Mutations in a minibinder against an Algoriphagus response regulator receiver domain-containing protein

The target was the response regulator receiver domain-containing protein from Algoriphagus.

Target sequence: MKTYTFLLIEDNEGDVLLMSEALEESGIPFRLIGLQTGQEAIDKINQFDQSELPDLVILDINLPVKNGFEVMREIRNNPKTAALPVMILSTSSNQEDRRKAGQFQPKLFYTKPSDFGEFPALVEAIVSILPKELEK

Starting binder sequence: GYYLTLRKSKDENGEEVYVVTIESDDEGDEEFLMYLQDLLNYYAERRKKRGNSFEEVQEKAQKLLERMVANQ

A model of the two together, with the target as the first chain:
Amino acid sequence: MKTYTFLLIEDNEGDVLLMSEALEESGIPFRLIGLQTGQEAIDKINQFDQSELPDLVILDINLPVKNGFEVMREIRNNPKTAALPVMILSTSSNQEDRRKAGQFQPKLFYTKPSDFGEFPALVEAIVSILPKELEK
Amino acid sequence: GYYLTLRKSKDENGEEVYVVTIESDDEGDEEFLMYLQDLLNYYAERRKKRGNSFEEVQEKAQKLLERMVANQ
Repeated sequence: MKTYTFLLIEDNEGDVLLMSEALEESGIPFRLIGLQTGQEAIDKINQFDQSELPDLVILDINLPVKNGFEVMREIRNNPKTAALPVMILSTSSNQEDRRKAGQFQPKLFYTKPSDFGEFPALVEAIVSILPKELEK
Repeated sequence: GYYLTLRKSKDENGEEVYVVTIESDDEGDEEFLMYLQDLLNYYAERRKKRGNSFEEVQEKAQKLLERMVANQ
């Protein structure tokens, strides 16, 4: 069974916890790398080598200091990471954020749940966009 | 500071549950305190269902409280 590596860029520790608990509940094998600022994310993006790439970047667009669109731009501009699958989380589903996010071709734009019990549905959405095992 | 107490109790069906109480000696953000209490009770329940012992849940919940407060 493949172990998926997720890079979660999220400043809210409660949401990191809720994501982690829901991922554990889903039963998929995973490793979660959490970064709490856009600057940490940009630094990490610039440090990756080929063997360290995550399977999915989960990016909260509403980051303090460096906004998530700046992080997206850095991901797409770095040749090593330009093709990485990115899921964008937003605290709202407003049209402007959807339009700006679309410029960077995310796999999914998802509105963050406000209810703890709805994080499992978010994880189901994550599982739906994961790279699948090679077809045999 | 913020203070966590974990205790064993019974739900309406008589099944053991863990209950988190968060208290603050600051008269600060009551909404944050209520959020912490709700989040940590949810967390403790999930860890108990995953097979963590009372002591493991207490330790994990305390660490989570400390991280949440540090990020306030």

All structures and binding changes described here were computed by a predictive model, and none was measured.

The first mutant changed the binder's N to G at position 41 and M to L at position 68, and showed better predicted binding than the starting design. Position 41, in the first helix, had no steady target contact with either residue. In the second helix, M68 had rested against target E13 and G14, whereas L68 touched only E13. The shorter, less flexible leucine may have fitted better, but the two mutations could not be separated here. Both were carried forward as the baseline.

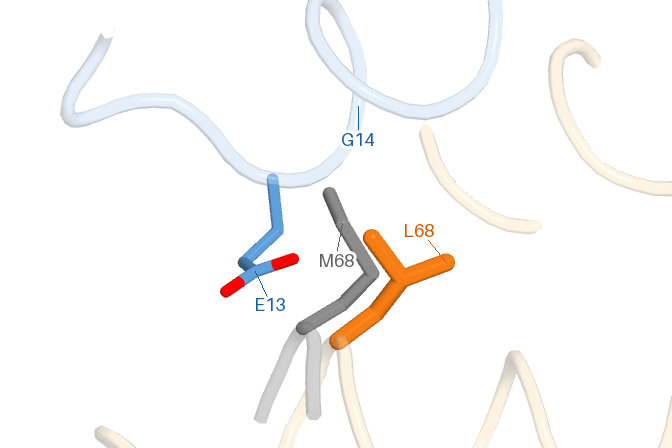
M to L at binder position 68 beside target E13 and G14, with the old side chain in gray, the new one in orange and target residues in blue. These views use one predicted model apiece and draw its polar contacts as dashes; the description keeps to bonds found in a majority of the models.

The mutant with Y to L at position 35 and Y to H at position 42 was rated by the model as probably a much worse binder. Both tyrosines, in the first helix, had lain against target F116. Y42 had also touched target L18 and G117 and hydrogen-bonded to the F116 backbone. The mutant could not be placed reliably on the target. Loss of aromatic surface around F116 was a plausible cause, though neither mutation could be singled out.

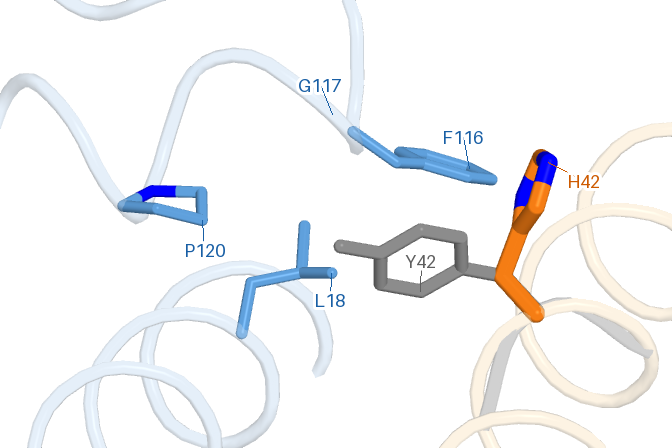
Y to H at position 42, laid onto the baseline pose, with target L18, F116, G117 and P120.

What L to M at position 39 produced was much weaker predicted binding. L39, in the first helix, had sat against a hydrophobic patch formed by target L17, L18 and F116, and the mutant had no dependable pose. Methionine is also hydrophobic but is longer and unbranched, which suggested that shape mattered here.

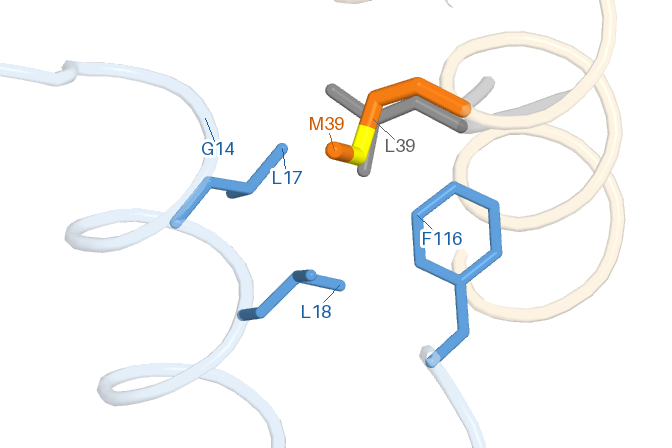
L to M at position 39, with target G14, L17, L18 and F116.

The mutant with L to I at position 39 showed much poorer predicted binding. Its placement was uncertain, leaving no clear counterpart to leucine's contacts with target L17, L18 and F116. Isoleucine is the same size but branches nearer the backbone, which may have suited both the patch and the helix less well.

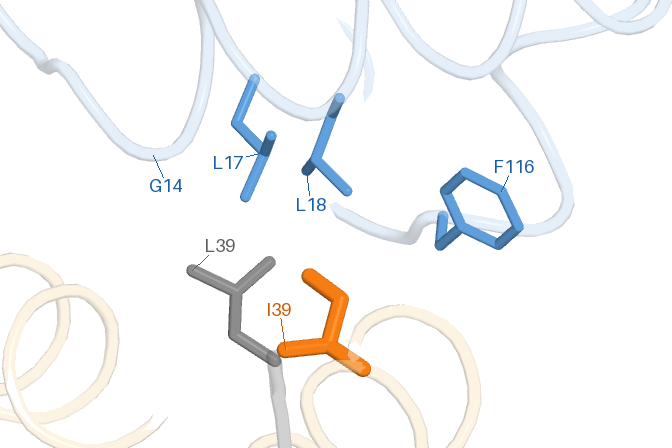
L to I at position 39, with target G14, L17, L18 and F116.

Changing Y to H at position 35 gave what was predicted to be a far worse binder. The model found no convincing arrangement for the complex. The smaller, more polar histidine ring probably could not cover target F116 as tyrosine had, and this single mutation showed that position 35 was sensitive even with Y42 intact.

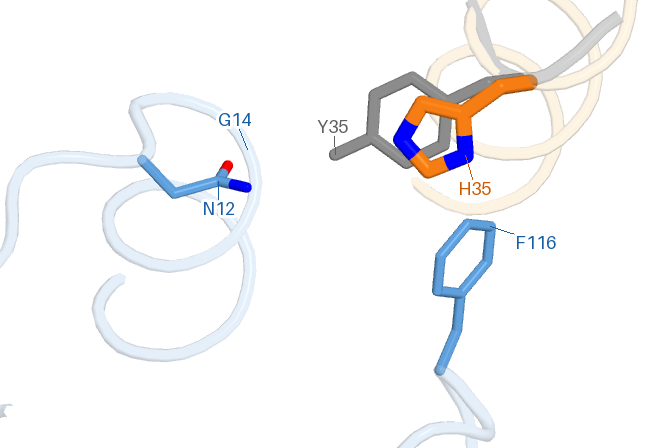
Y to H at position 35, laid onto the baseline pose, with target N12, G14 and F116.

The result of N replacing L at position 39 was weaker predicted binding. No reliable pose emerged. Asparagine has roughly the outline of leucine, but its amide would have found few hydrogen-bonding partners among the side chains of target L17, L18 and F116.

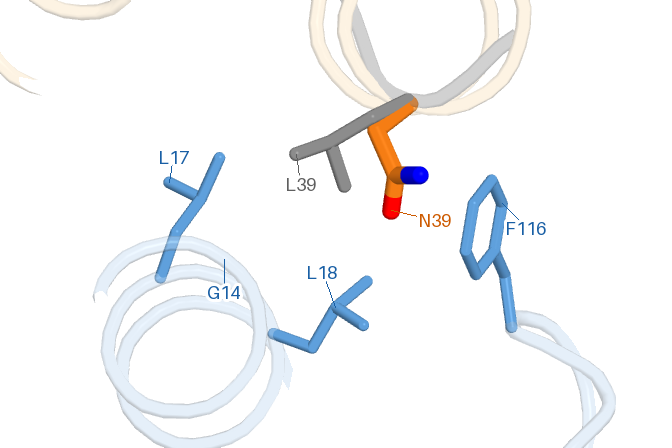
L to N at position 39, laid onto the baseline pose, with target G14, L17, L18 and F116.

The mutant with L to D at position 39 showed much poorer predicted binding. It too could not be positioned with confidence. Burying a carboxylate against target L17, L18 and F116 would be costly, and the surrounding glutamates of the target may have added repulsion, consistent with a larger loss than asparagine caused.

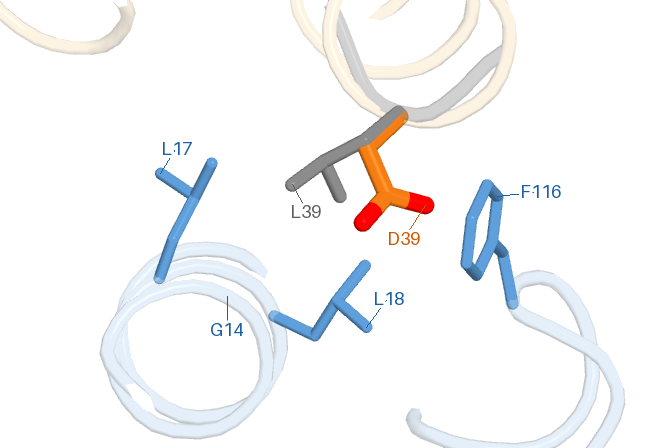
L to D at position 39, laid onto the baseline pose, with target G14, L17, L18 and F116.

With R to Q at position 50, the model indicated a much worse binder. R50, in the first helix, had leaned on target E25, and the mutant lacked a well-defined pose. Glutamine is shorter and neutral, so the loss probably reflected reduced reach and the removal of positive charge near target E24 and E25.

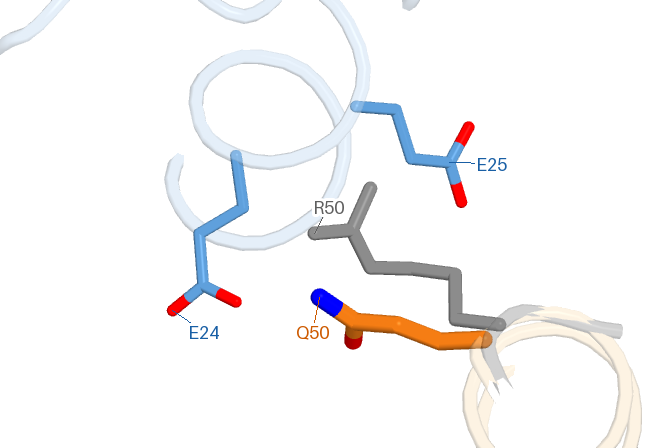
R to Q at position 50, laid onto the baseline pose, with target E24 and E25.

What Y to V at position 43 produced was much tighter predicted binding. Y43, in the first helix, had contacted target L17 and E21, while V43 touched only E21. Target L17 also lost its contact with binder L39 and gained one with binder L68. The bulky ring may have crowded the interface, with valine letting the helices settle more comfortably. This mutant became the baseline.

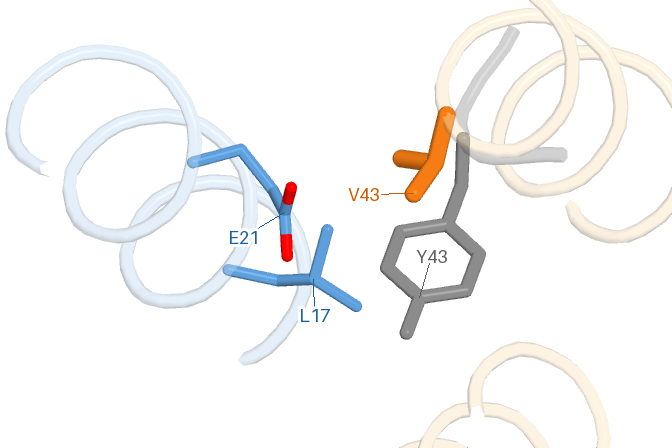
Y to V at position 43, with target L17 and E21.

The mutant with L to I at position 68 showed poorer predicted binding. L68 had packed against target E13 and L17, which I68 only grazed. Binder L39 regained contact with L17, but this did not compensate. Branching close to the backbone probably left isoleucine short of the surface that leucine reached.

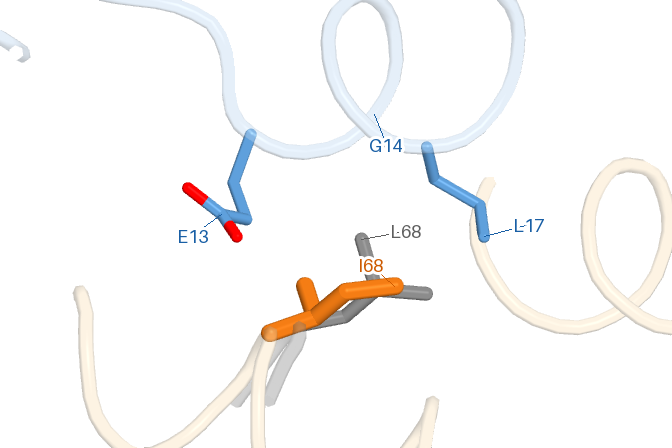
L to I at position 68, with target E13, G14 and L17.

Reverting G to N at position 41 was predicted to be a neutral change. Neither residue engaged the target steadily. Binder K60 gained a salt bridge to target E21, and binder N71 a hydrogen bond to target Q36, without evident benefit. This hinted that L68 had supplied the first mutant's gain, although the background now differed. The baseline kept G41.

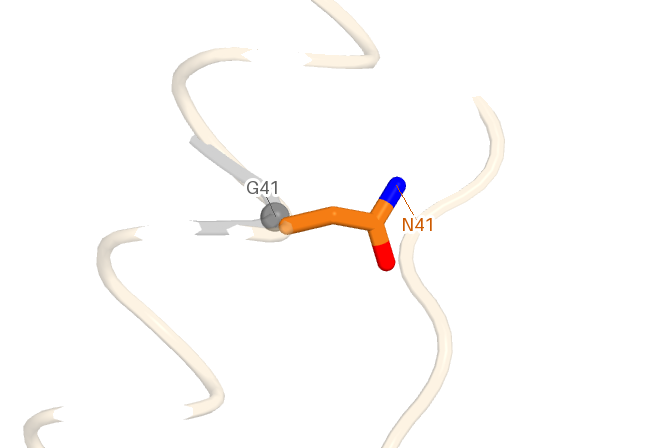
G to N at position 41, with no target residue near enough to be drawn.

What L to I at position 39 produced in the V43 baseline was much weaker predicted binding. This time a pose was obtained, in which I39 touched target L18 and F116 just as L39 had, and binder K60 paired with target E21. The contacts did not explain the loss, but the repeated result supported a specific preference for leucine's shape.

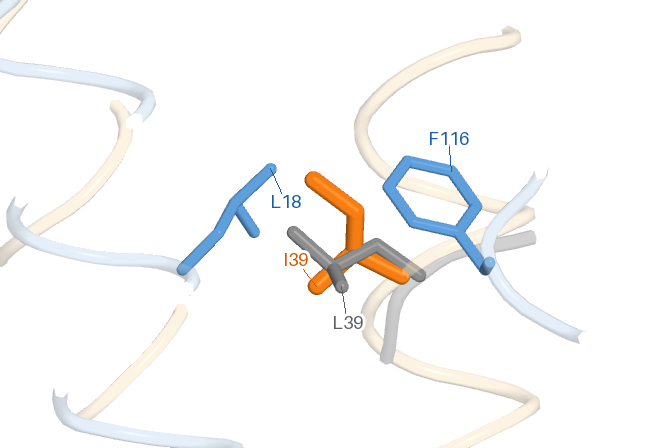
L to I at position 39, with the baseline binder laid onto the mutant's pose, beside target L18 and F116.

The mutant with R to H at position 50 showed poorer predicted binding. H50 retained the contact with target E25, and the salt bridge from binder K60 to target E21 appeared again. Like glutamine, histidine is shorter than arginine and largely uncharged, so it probably complemented this acidic area less well.

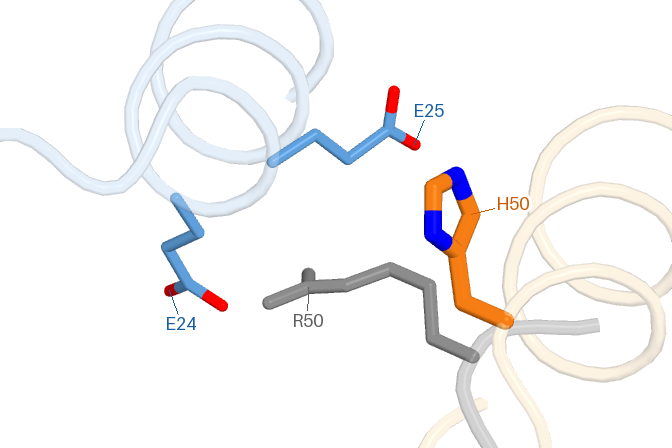
R to H at position 50, with target E24 and E25.

Changing L to S at position 64 gave what the model judged to be probably a better binder. S64, in the second helix, still touched target L17, as leucine had. Binder L39 and V43 gained contacts with L17, while L68 lost its own. Binder R47 came to lie against target E21 and gave up its salt bridge to target E24. The smaller side chain may have allowed the first helix to close in on L17. The mutation was adopted into the baseline.

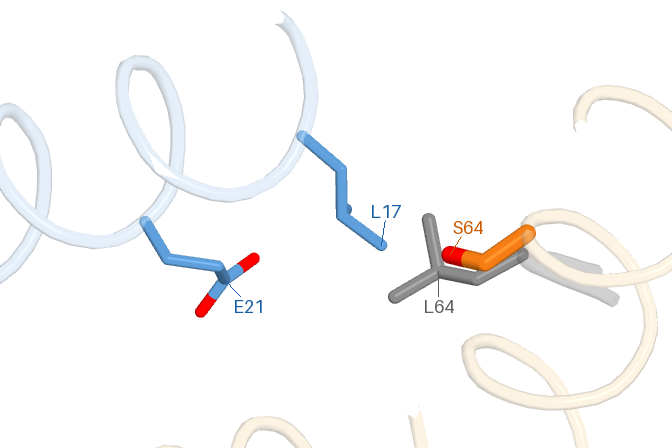
L to S at position 64, with target L17 and E21.

Together, R to H at position 46 and R to N at position 50 produced much weaker predicted binding. H46 stayed against target E25 but lost the salt bridge that R46 had made to it. R50, which in this baseline formed salt bridges with target E21, E24 and E25, gave way to an asparagine with no steady contact. Reduced charge pairing was the likely cause, though the share of each mutation was unknown.

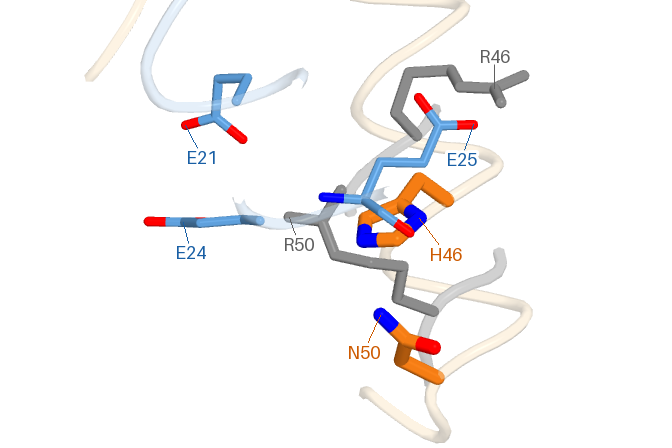
R to N at position 50 and R to H at position 46, with target E21, E24 and E25.

The mutant with D to Q at position 38 and L to F at position 68 showed poorer predicted binding. D38, in the first helix, had rested on target F116, which Q38 hardly reached. F68 kept the contact with target E13 and added G14, while binder S64 parted from target L17. Either looser packing at F116 or a ring propping the second helix away could have been responsible.

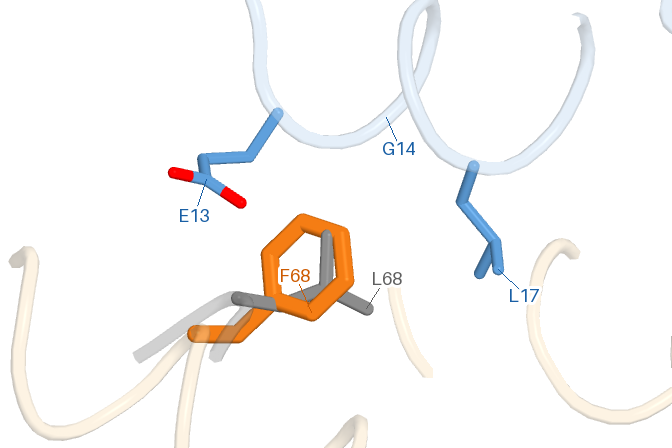
L to F at position 68, with target E13, G14 and L17.

With L to A at position 68, the prediction was for a worse binder. Alanine only brushed target E13, which leucine had covered. The salt bridge from binder R67 to E13 was also lost, as was the hydrogen bond from binder Y42 to the target F116 backbone. Leucine therefore appeared to steady the interface beyond its own contact.

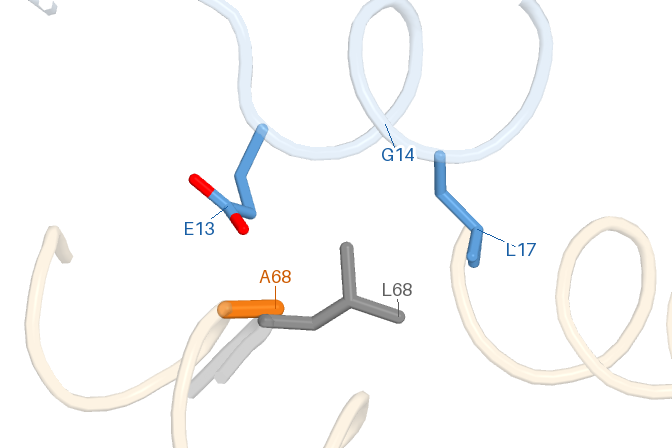
L to A at position 68, with target E13, G14 and L17.

What E to V at position 45 and E to A at position 59 produced was essentially unaltered predicted binding. These positions, in the first and second helix respectively, had no lasting target contact before or after. Binder N71 gained a contact with target E13 and a hydrogen bond to target Q36. Removing negative charge away from the interface brought no apparent advantage, and the mutations were not retained.

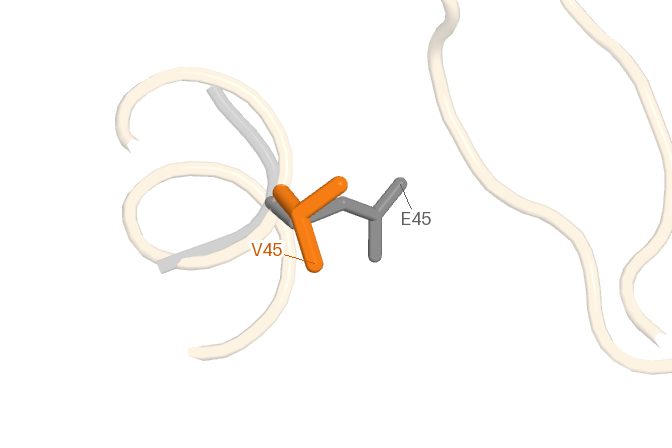
E to V at position 45, with no target residue near enough to be drawn.

The mutant with D to Y at position 38 and Y to N at position 42 showed much poorer predicted binding. Both new residues touched target F116, but N42 lacked tyrosine's contacts with target L18 and G117 and its hydrogen bond to the F116 backbone. Binder R46 bonded to that backbone instead. A ring at position 38 apparently could not replace the one at 42, although Y38 may itself have been harmful.

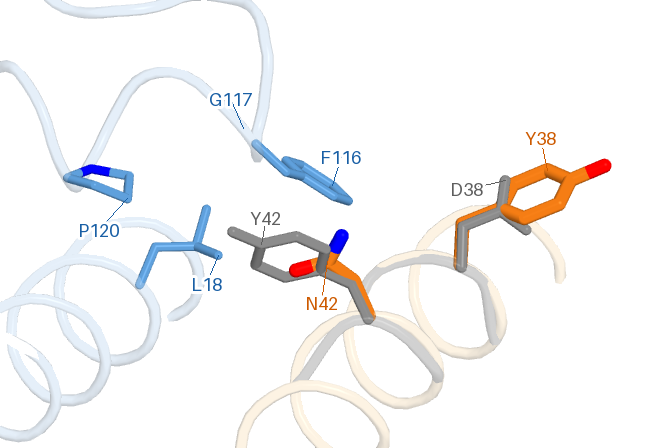
Y to N at position 42 and D to Y at position 38, with target L18, F116, G117 and P120.

The best design overall carried N to G at position 41, Y to V at position 43, L to S at position 64 and M to L at position 68. Its predicted binding was far better than that of the starting design, and its interface was modelled with confidence.

Final binder sequence: GYYLTLRKSKDENGEEVYVVTIESDDEGDEEFLMYLQDLLGYVAERRKKRGNSFEEVQEKAQKSLERLVANQ

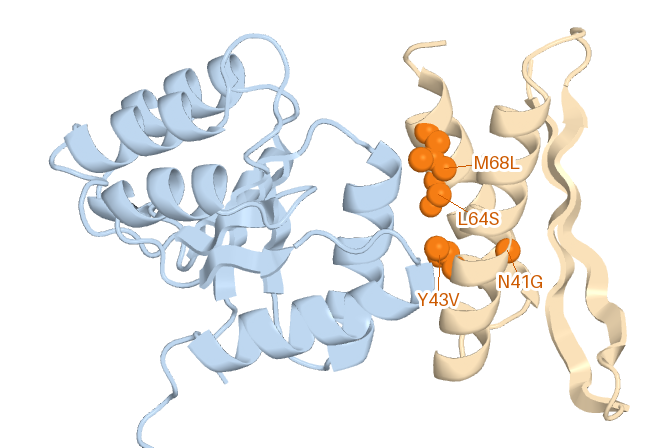
The final complex, with the target in pale blue, the binder in pale orange and side chains that differ from the start as orange spheres.

The predictions favored a binder that covered target L17, L18 and F116 with leucine at position 39, flanked by tyrosines at 35 and 42 and with D38 alongside. Y42 also hydrogen-bonded to the F116 backbone, though positions 38 and 42 were changed only in paired mutations. Target E21, E24 and E25 were best met by long, positive side chains, supplied by binder R46, R47 and R50, with the evidence clearest for R50. Near target L17, smaller residues were preferred, namely valine at 43 and serine at 64. At target E13, the model favored leucine at 68, next to the salt bridge from R67. The changes it disfavored were polar, charged or differently shaped residues at 39, histidine at 35, shorter neutral residues at 50, bulk at 43 and 64, and isoleucine or alanine at 68.